# Editing a minibinder against ClpS

Our target was the Clp protease protein ClpS from Bacteroidota.

Target sequence: MIFYNSIKDYENPKRQYEEEVLVLEDTDDVYKLIVHNDDVHTFDYVIDSLVEICKHTLEQAEQCTILIHYKGKCTVKTGSMELLKPMHEKLISRELTSEIV

Starting binder: SDRIYSLEVLIEVVREIGEENGEEKLAEVVIMFLYEKYPNGKISEEEMEIQIKYFKKVLEMLQ

Predicted complex (target, then binder):
Amino acid sequence: MIFYNSIKDYENPKRQYEEEVLVLEDTDDVYKLIVHNDDVHTFDYVIDSLVEICKHTLEQAEQCTILIHYKGKCTVKTGSMELLKPMHEKLISRELTSEIV
Amino acid sequence: SDRIYSLEVLIEVVREIGEENGEEKLAEVVIMFLYEKYPNGKISEEEMEIQIKYFKKVLEMLQ
């Protein structure tokens, strides 16, 4: 094991990792915003949240909420990280369980 | 004017459709939703037709 070279070159590996992250952030990749079932919130609470935060129609929100309950999760929006991150943060603030993948 | 039905009429239709399609668990989720949406236990004929349409749409999405 080459500790000195690994440590000093490790600053460059962090820079390389940052470059890989920056490249990922520089692309318009399509991410998925997913809401998971939590068995805590009513159907109406989840439906209202999807309409208000994700701009669902009532029909979309109802269908997604049924699927969240039935399958355990549903993709509620797709798009860039710039679009999805504020939505995700608002869902978390409403104590819903969401992730971006 | 639109007739008013007991929600239980729709509940039985949803159960039957779910059973016919092998989706009894999905039907029970939809039934839980319907009890919350119509807490008075009453539903108009127009709304009942809409809810049946939406349930069939969810079934299609799963096929």

Every structure and binding effect here was predicted by computer, and none was measured at the bench.

## 1. p.Gln51Lys

The p.Gln51Lys change seemed to help predicted binding. In the binder's third helix, Gln51 had no lasting partner, whereas lysine formed a salt bridge with target Glu62. Binder Lys37 gave up its own bridge to that glutamate, so position 51 may have been the better place from which to reach it. This mutant became the running best.

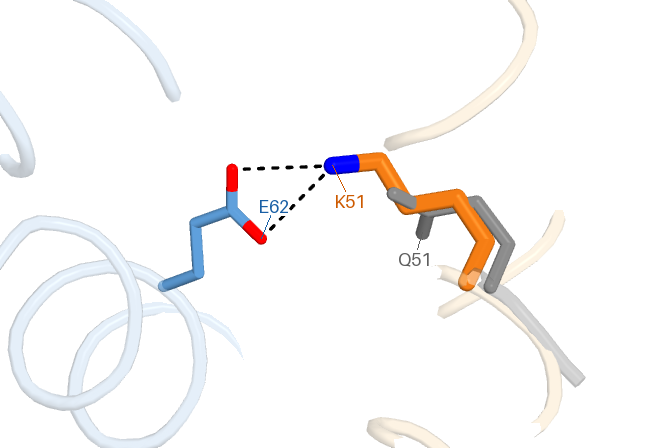
Here is p.Gln51Lys beside target Glu62, with the old side chain gray, the new one orange and the target residue blue. These views use one predicted model apiece and draw its polar contacts as dashes; the text follows the consensus of the predictions, so the two can differ.

## 2. p.Tyr54Arg

With p.Tyr54Arg, the modelled binder may well have held the target more avidly. Tyr54, a turn further along the same helix, had rested against target Glu59. Arginine kept that contact and added a salt bridge to target Glu62, apparently suiting this acidic patch. The edit was carried forward.

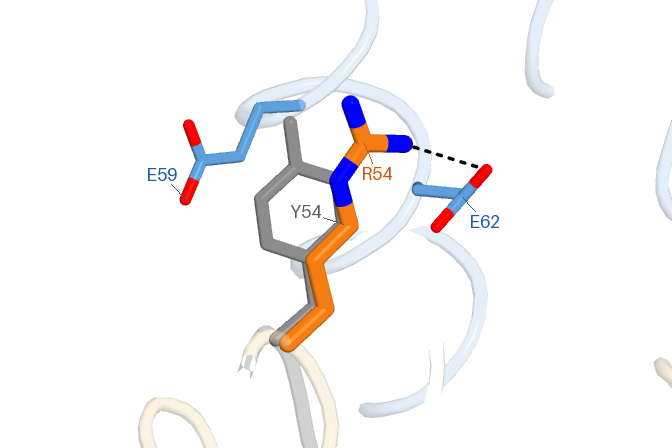
The p.Tyr54Arg edit is shown with target Glu59 and Glu62.

## 3. p.Lys25Ser/p.Val29Lys

Going by the prediction, p.Lys25Ser/p.Val29Lys probably impaired binding severely. In the binder's second helix, Lys25 had only grazed target Tyr70, while Val29 had nestled among target Phe43, Ile66, His69 and Tyr70. The mutant could not be placed reliably on the target. Burying a charge in that largely nonpolar patch was a plausible cause, though neither edit was tested alone.

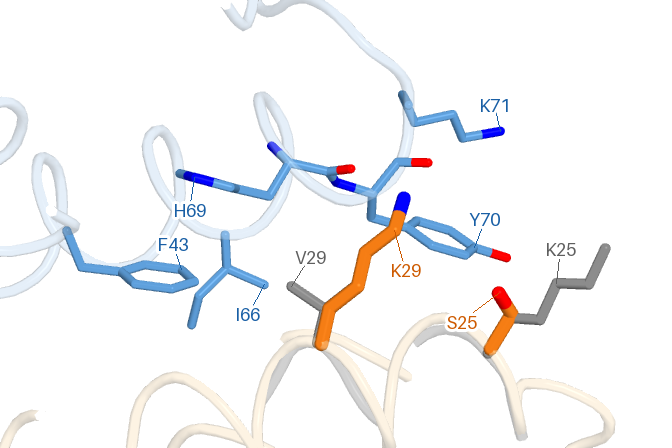
The p.Lys25Ser/p.Val29Lys mutant is laid onto the earlier pose, beside target Phe43, Ile66, His69, Tyr70 and Lys71.

## 4. p.Lys51Glu

Applied to the running best, p.Lys51Glu was predicted to be highly detrimental to binding. The salt bridge from position 51 to target Glu62 disappeared, and the new glutamate found no stable partner, presumably because like charges repel. Binder Lys37 returned to Glu62, but that did not make up the loss.

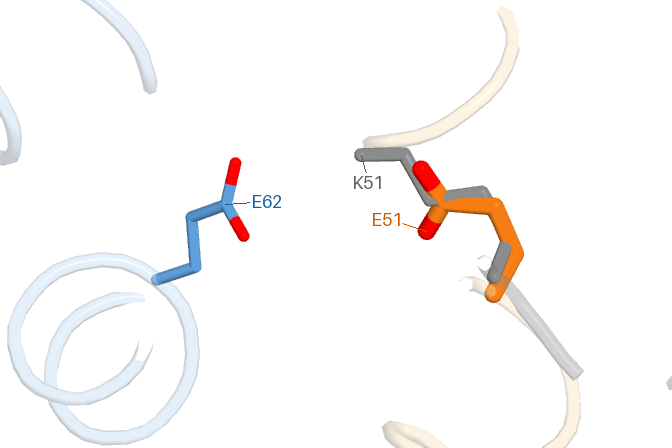
Here p.Lys51Glu appears next to target Glu62.

## 5. p.Phe33Ile/p.Lys57Arg

The p.Phe33Ile/p.Lys57Arg change seemed to hurt computed binding badly. From the second helix, binder Phe33 had lain against target Phe43, Ile47 and Glu62, and from the third, Lys57 had paired with target Glu59. No trustworthy complex emerged for the mutant. Arginine preserved the charge, so we might suspect the missing ring, but the edits were never separated.

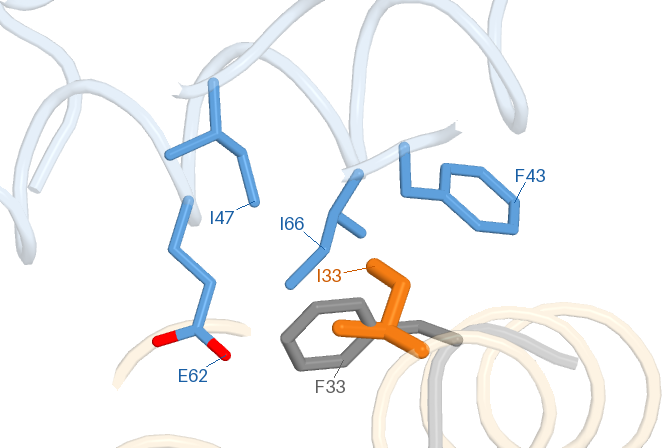
The p.Phe33Ile edit is drawn among target Phe43, Ile47, Glu62 and Ile66.

## 6. p.Arg54Lys

With p.Arg54Lys, the binder was expected to hold the target far less avidly. Lysine still bridged to target Glu62 but no longer leaned on Glu59. Elsewhere, binder Lys51 lost its bridge, and binder Val58 and Leu62 parted from target Gln63 and Leu67, respectively. So positive charge alone was apparently insufficient, and arginine's longer reach and broad, flat tip may have mattered.

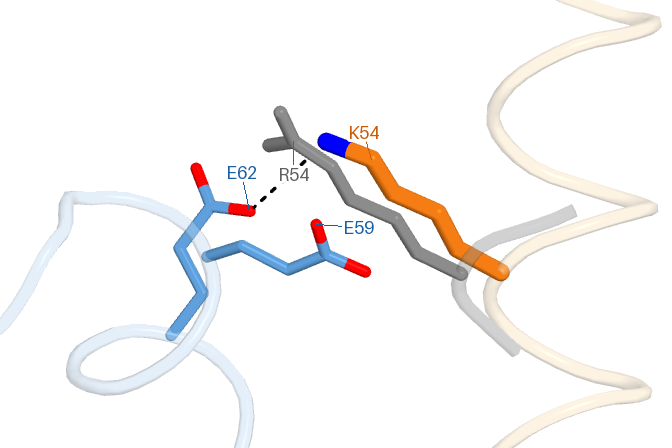
This view shows p.Arg54Lys with target Glu59 and Glu62.

## 7. p.Leu26Lys

In the modelled complex, p.Leu26Lys probably weakened binding a great deal. Leu26, in the binder's second helix, had sat against target Tyr70, and with lysine there the binder had no dependable placement. A charged side chain was likely a poor substitute for leucine's compact, oily surface.

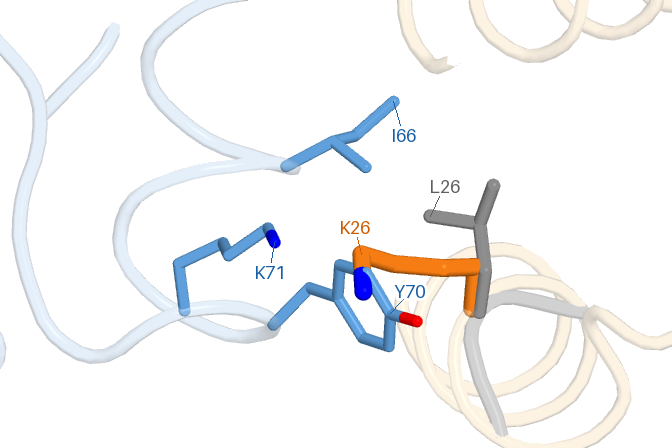
The p.Leu26Lys mutant is superimposed on the earlier pose, near target Ile66, Tyr70 and Lys71.

## 8. p.Leu26Tyr

At the same position, p.Leu26Tyr was predicted to be very harmful to binding. Tyrosine kept the contact with target Tyr70, reached Ile66 and hydrogen-bonded to Gln63. But consider the cost: binder Val30 left target Ile66, binder Glu36 lost its bond to the backbone of target Asp44, and binder Arg54 lost its bridge to target Glu62. The larger ring may have nudged the whole interface out of register.

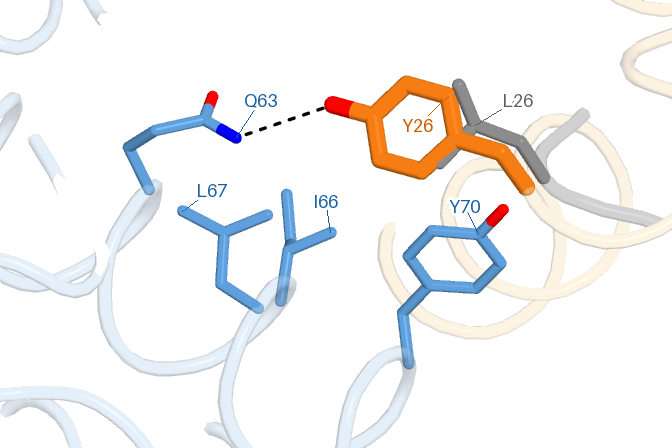
Here p.Leu26Tyr is seen with target Gln63, Ile66, Leu67 and Tyr70, the old binder laid onto the new pose.

## 9. p.Glu36Ala

The p.Glu36Ala change seemed to do great damage to predicted binding. Glu36, in the binder's second helix, had touched target Thr42 and Phe43 and hydrogen-bonded to the backbone of Phe43 and Asp44. Alanine's side chain could make no such bonds, and the mutant's position on the target was uncertain. Those bonds presumably outweighed any repulsion between the glutamate and Asp44.

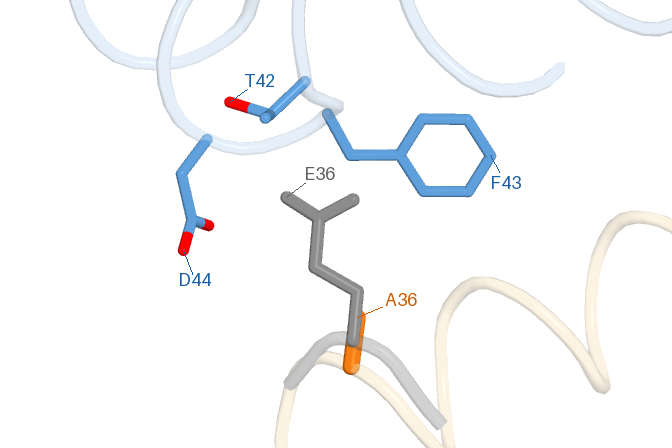
The p.Glu36Ala edit appears with target Thr42, Phe43 and Asp44.

## 10. p.Phe33Tyr/p.Val58Leu

With p.Phe33Tyr/p.Val58Leu, the binder may well have gripped more tightly, according to the prediction. Tyr33 retained the old ring's contacts, and its hydroxyl allowed a hydrogen bond to target Glu62. In the third helix, Val58 had touched polar target Gln63, whereas leucine reached nonpolar Ile66 and Leu67. Binder Lys37 also gained a salt bridge to target Asp44. Either edit could have been responsible, and both entered the running best.

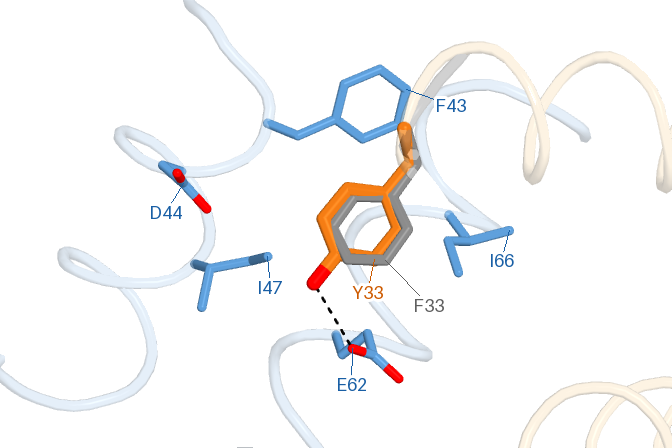
Here p.Phe33Tyr sits among target Phe43, Asp44, Ile47, Glu62 and Ile66.

## 11. p.Lys51Tyr/p.Arg54Tyr

The pair p.Lys51Tyr/p.Arg54Tyr probably impaired modelled binding. Both old side chains had formed salt bridges with target Glu62. Now Tyr51 offered it a hydrogen bond, Tyr54 scarcely reached it, and binder Leu58 lost touch with target Leu67. Neutral rings seemed to serve this acidic patch less well.

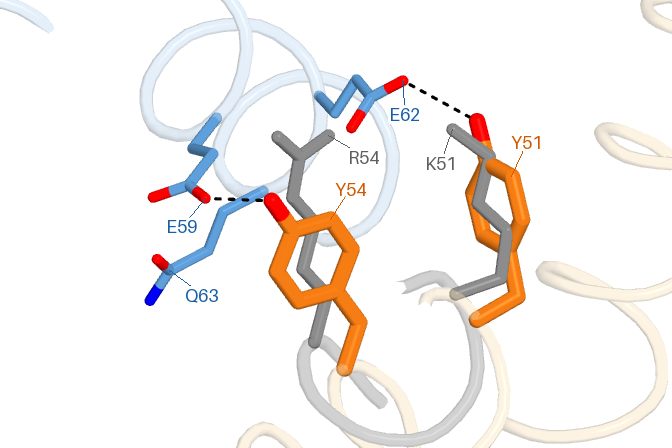
Both edits of p.Lys51Tyr/p.Arg54Tyr are drawn with target Glu59, Glu62 and Gln63.

## 12. p.Val29Leu/p.Glu36Leu

Applied to the running best, p.Val29Leu/p.Glu36Leu was predicted to be strongly detrimental to binding. Binder Val29 had met target Phe43, Ile66 and Tyr70, while leucine met only His69 and Tyr70. Binder Leu36 lost the glutamate's backbone hydrogen bonds and kept no consistent contact. Extra bulk at 29, lost anchoring at 36, or both could have explained the drop.

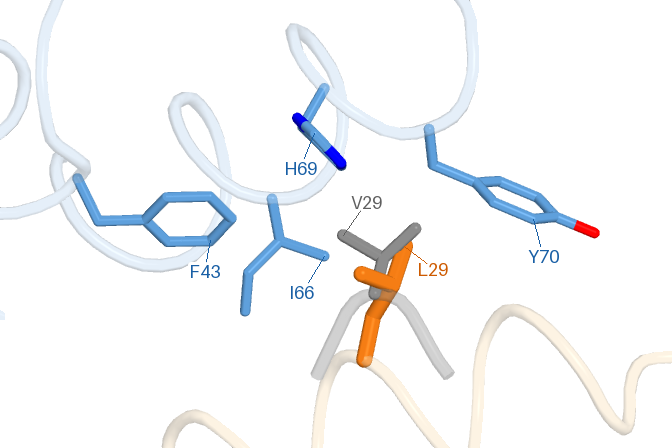
The p.Val29Leu edit is shown against target Phe43, Ile66, His69 and Tyr70.

## 13. p.Met32Gln

The p.Met32Gln change seemed to do little or nothing to computed binding. From the binder's second helix, glutamine lay against target Phe43 as methionine had, suggesting that a polar side chain of similar length could serve here. The running best kept its methionine.

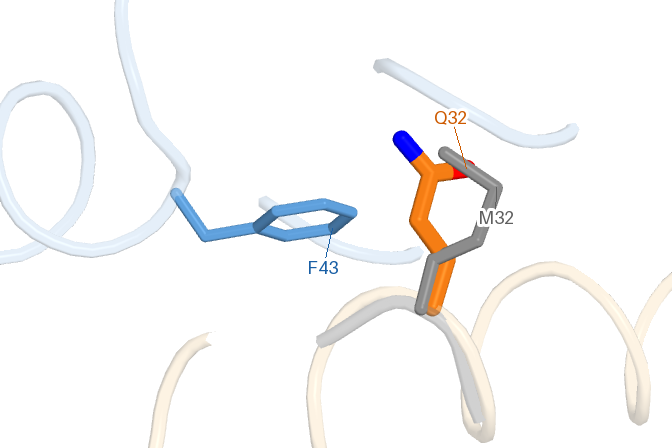
Here p.Met32Gln is seen beside target Phe43.

## 14. p.Lys51Glu

With p.Lys51Glu, now in the binder carrying Tyr33 and Leu58, binding was expected to be less avid. Position 51 again lost its salt bridge to target Glu62, and binder Lys37 switched from target Asp44 to Glu62. The penalty was milder than in mutant 4, perhaps because the newer contacts cushioned it.

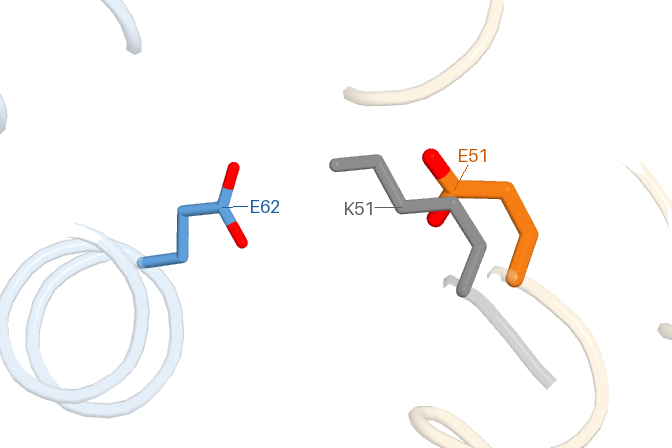
This close-up shows p.Lys51Glu and target Glu62.

## 15. p.Glu23Gln/p.Leu58Ala

Together, p.Glu23Gln/p.Leu58Ala probably cut predicted binding sharply. In a binder loop, Gln23 preserved the glutamate's hydrogen bond to target Tyr70. Ala58, however, fell short of target Ile66 and Leu67 and merely brushed Gln63. The contacts pointed toward lost nonpolar packing, although a contribution from position 23 could not be excluded.

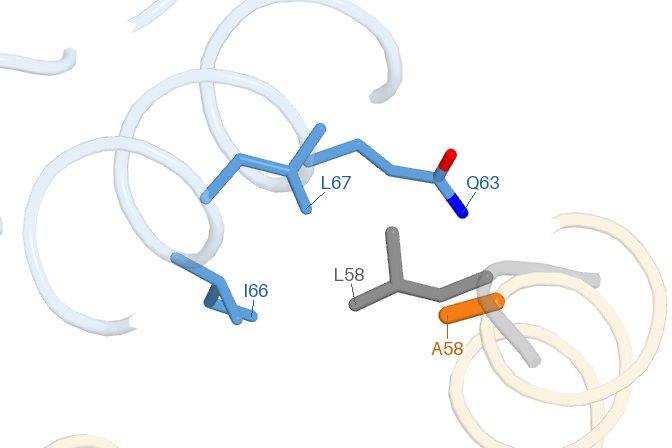
The p.Leu58Ala edit appears with target Gln63, Ile66 and Leu67.

## 16. p.Glu12Asn/p.Ile17Leu

The combination p.Glu12Asn/p.Ile17Leu was predicted to be roughly neutral for binding. Both positions lay in the binder's first helix, and neither engaged the target consistently before or after. The edits were not carried forward.

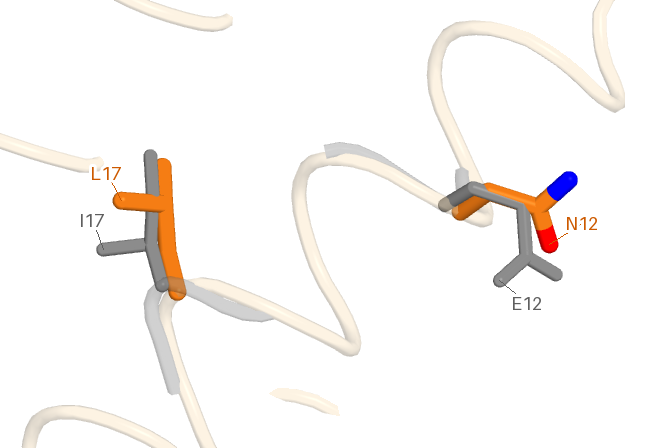
Here p.Glu12Asn/p.Ile17Leu is shown with no target residue near enough to draw.

## 17. p.Arg54Glu

The p.Arg54Glu change seemed to hurt modelled binding. Glutamate still touched target Glu59, but it replaced a salt bridge with negative charge near both Glu59 and Glu62, making repulsion a likely cause. The contacts did not clearly explain why lysine had cost more here, though that edit was made in an earlier binder.

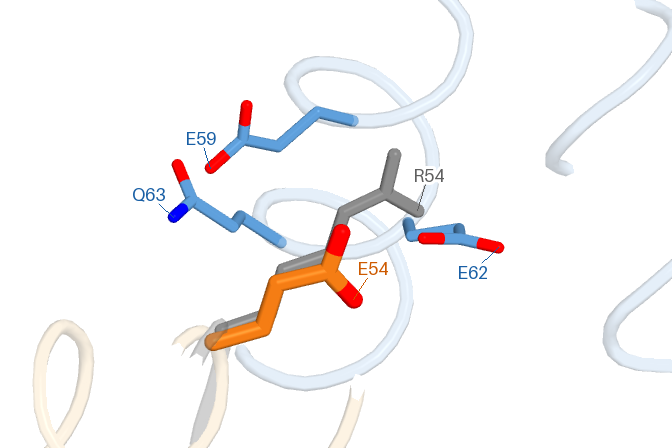
The p.Arg54Glu edit is drawn with target Glu59, Glu62 and Gln63.

## What the predictions favored

The overall best was mutant 10, carrying p.Phe33Tyr/p.Gln51Lys/p.Tyr54Arg/p.Val58Leu relative to the start. It was predicted to bind far better than the starting design, with a confidently modelled interface.

Final binder: SDRIYSLEVLIEVVREIGEENGEEKLAEVVIMYLYEKYPNGKISEEEMEIKIKRFKKLLEMLQ

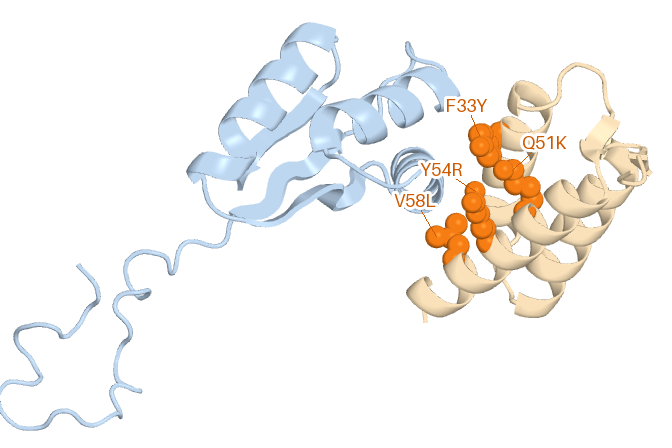
The whole final complex has the target in pale blue, the binder in pale orange and the side chains that differ from the start as orange spheres.

So what did ClpS want from a binder? Opposite its acidic Glu59 and Glu62, the predictions favored positive side chains on the binder's third helix: lysine at 51 and specifically arginine at 54, alongside the original Lys57. Acidic residues at 51 or 54, or tyrosines at both, fared worse.

Across target Phe43, Ile47, Ile66, Leu67 and Tyr70, they favored largely nonpolar side chains of a fitting size: leucine at binder position 26, valine at 29, an aromatic ring at 33 and leucine at 58, although the evidence for the last three came from paired edits. They also favored keeping binder Glu36, which bonded to the backbone of target Phe43 and Asp44.

Binder positions 12, 17 and 32 tolerated the edits tried. The things to avoid, on these predictions, were charge or extra bulk around binder positions 26 and 29, smaller side chains at 33 and 58, and any residue at 36 that gave up the hydrogen bonds to the target's backbone.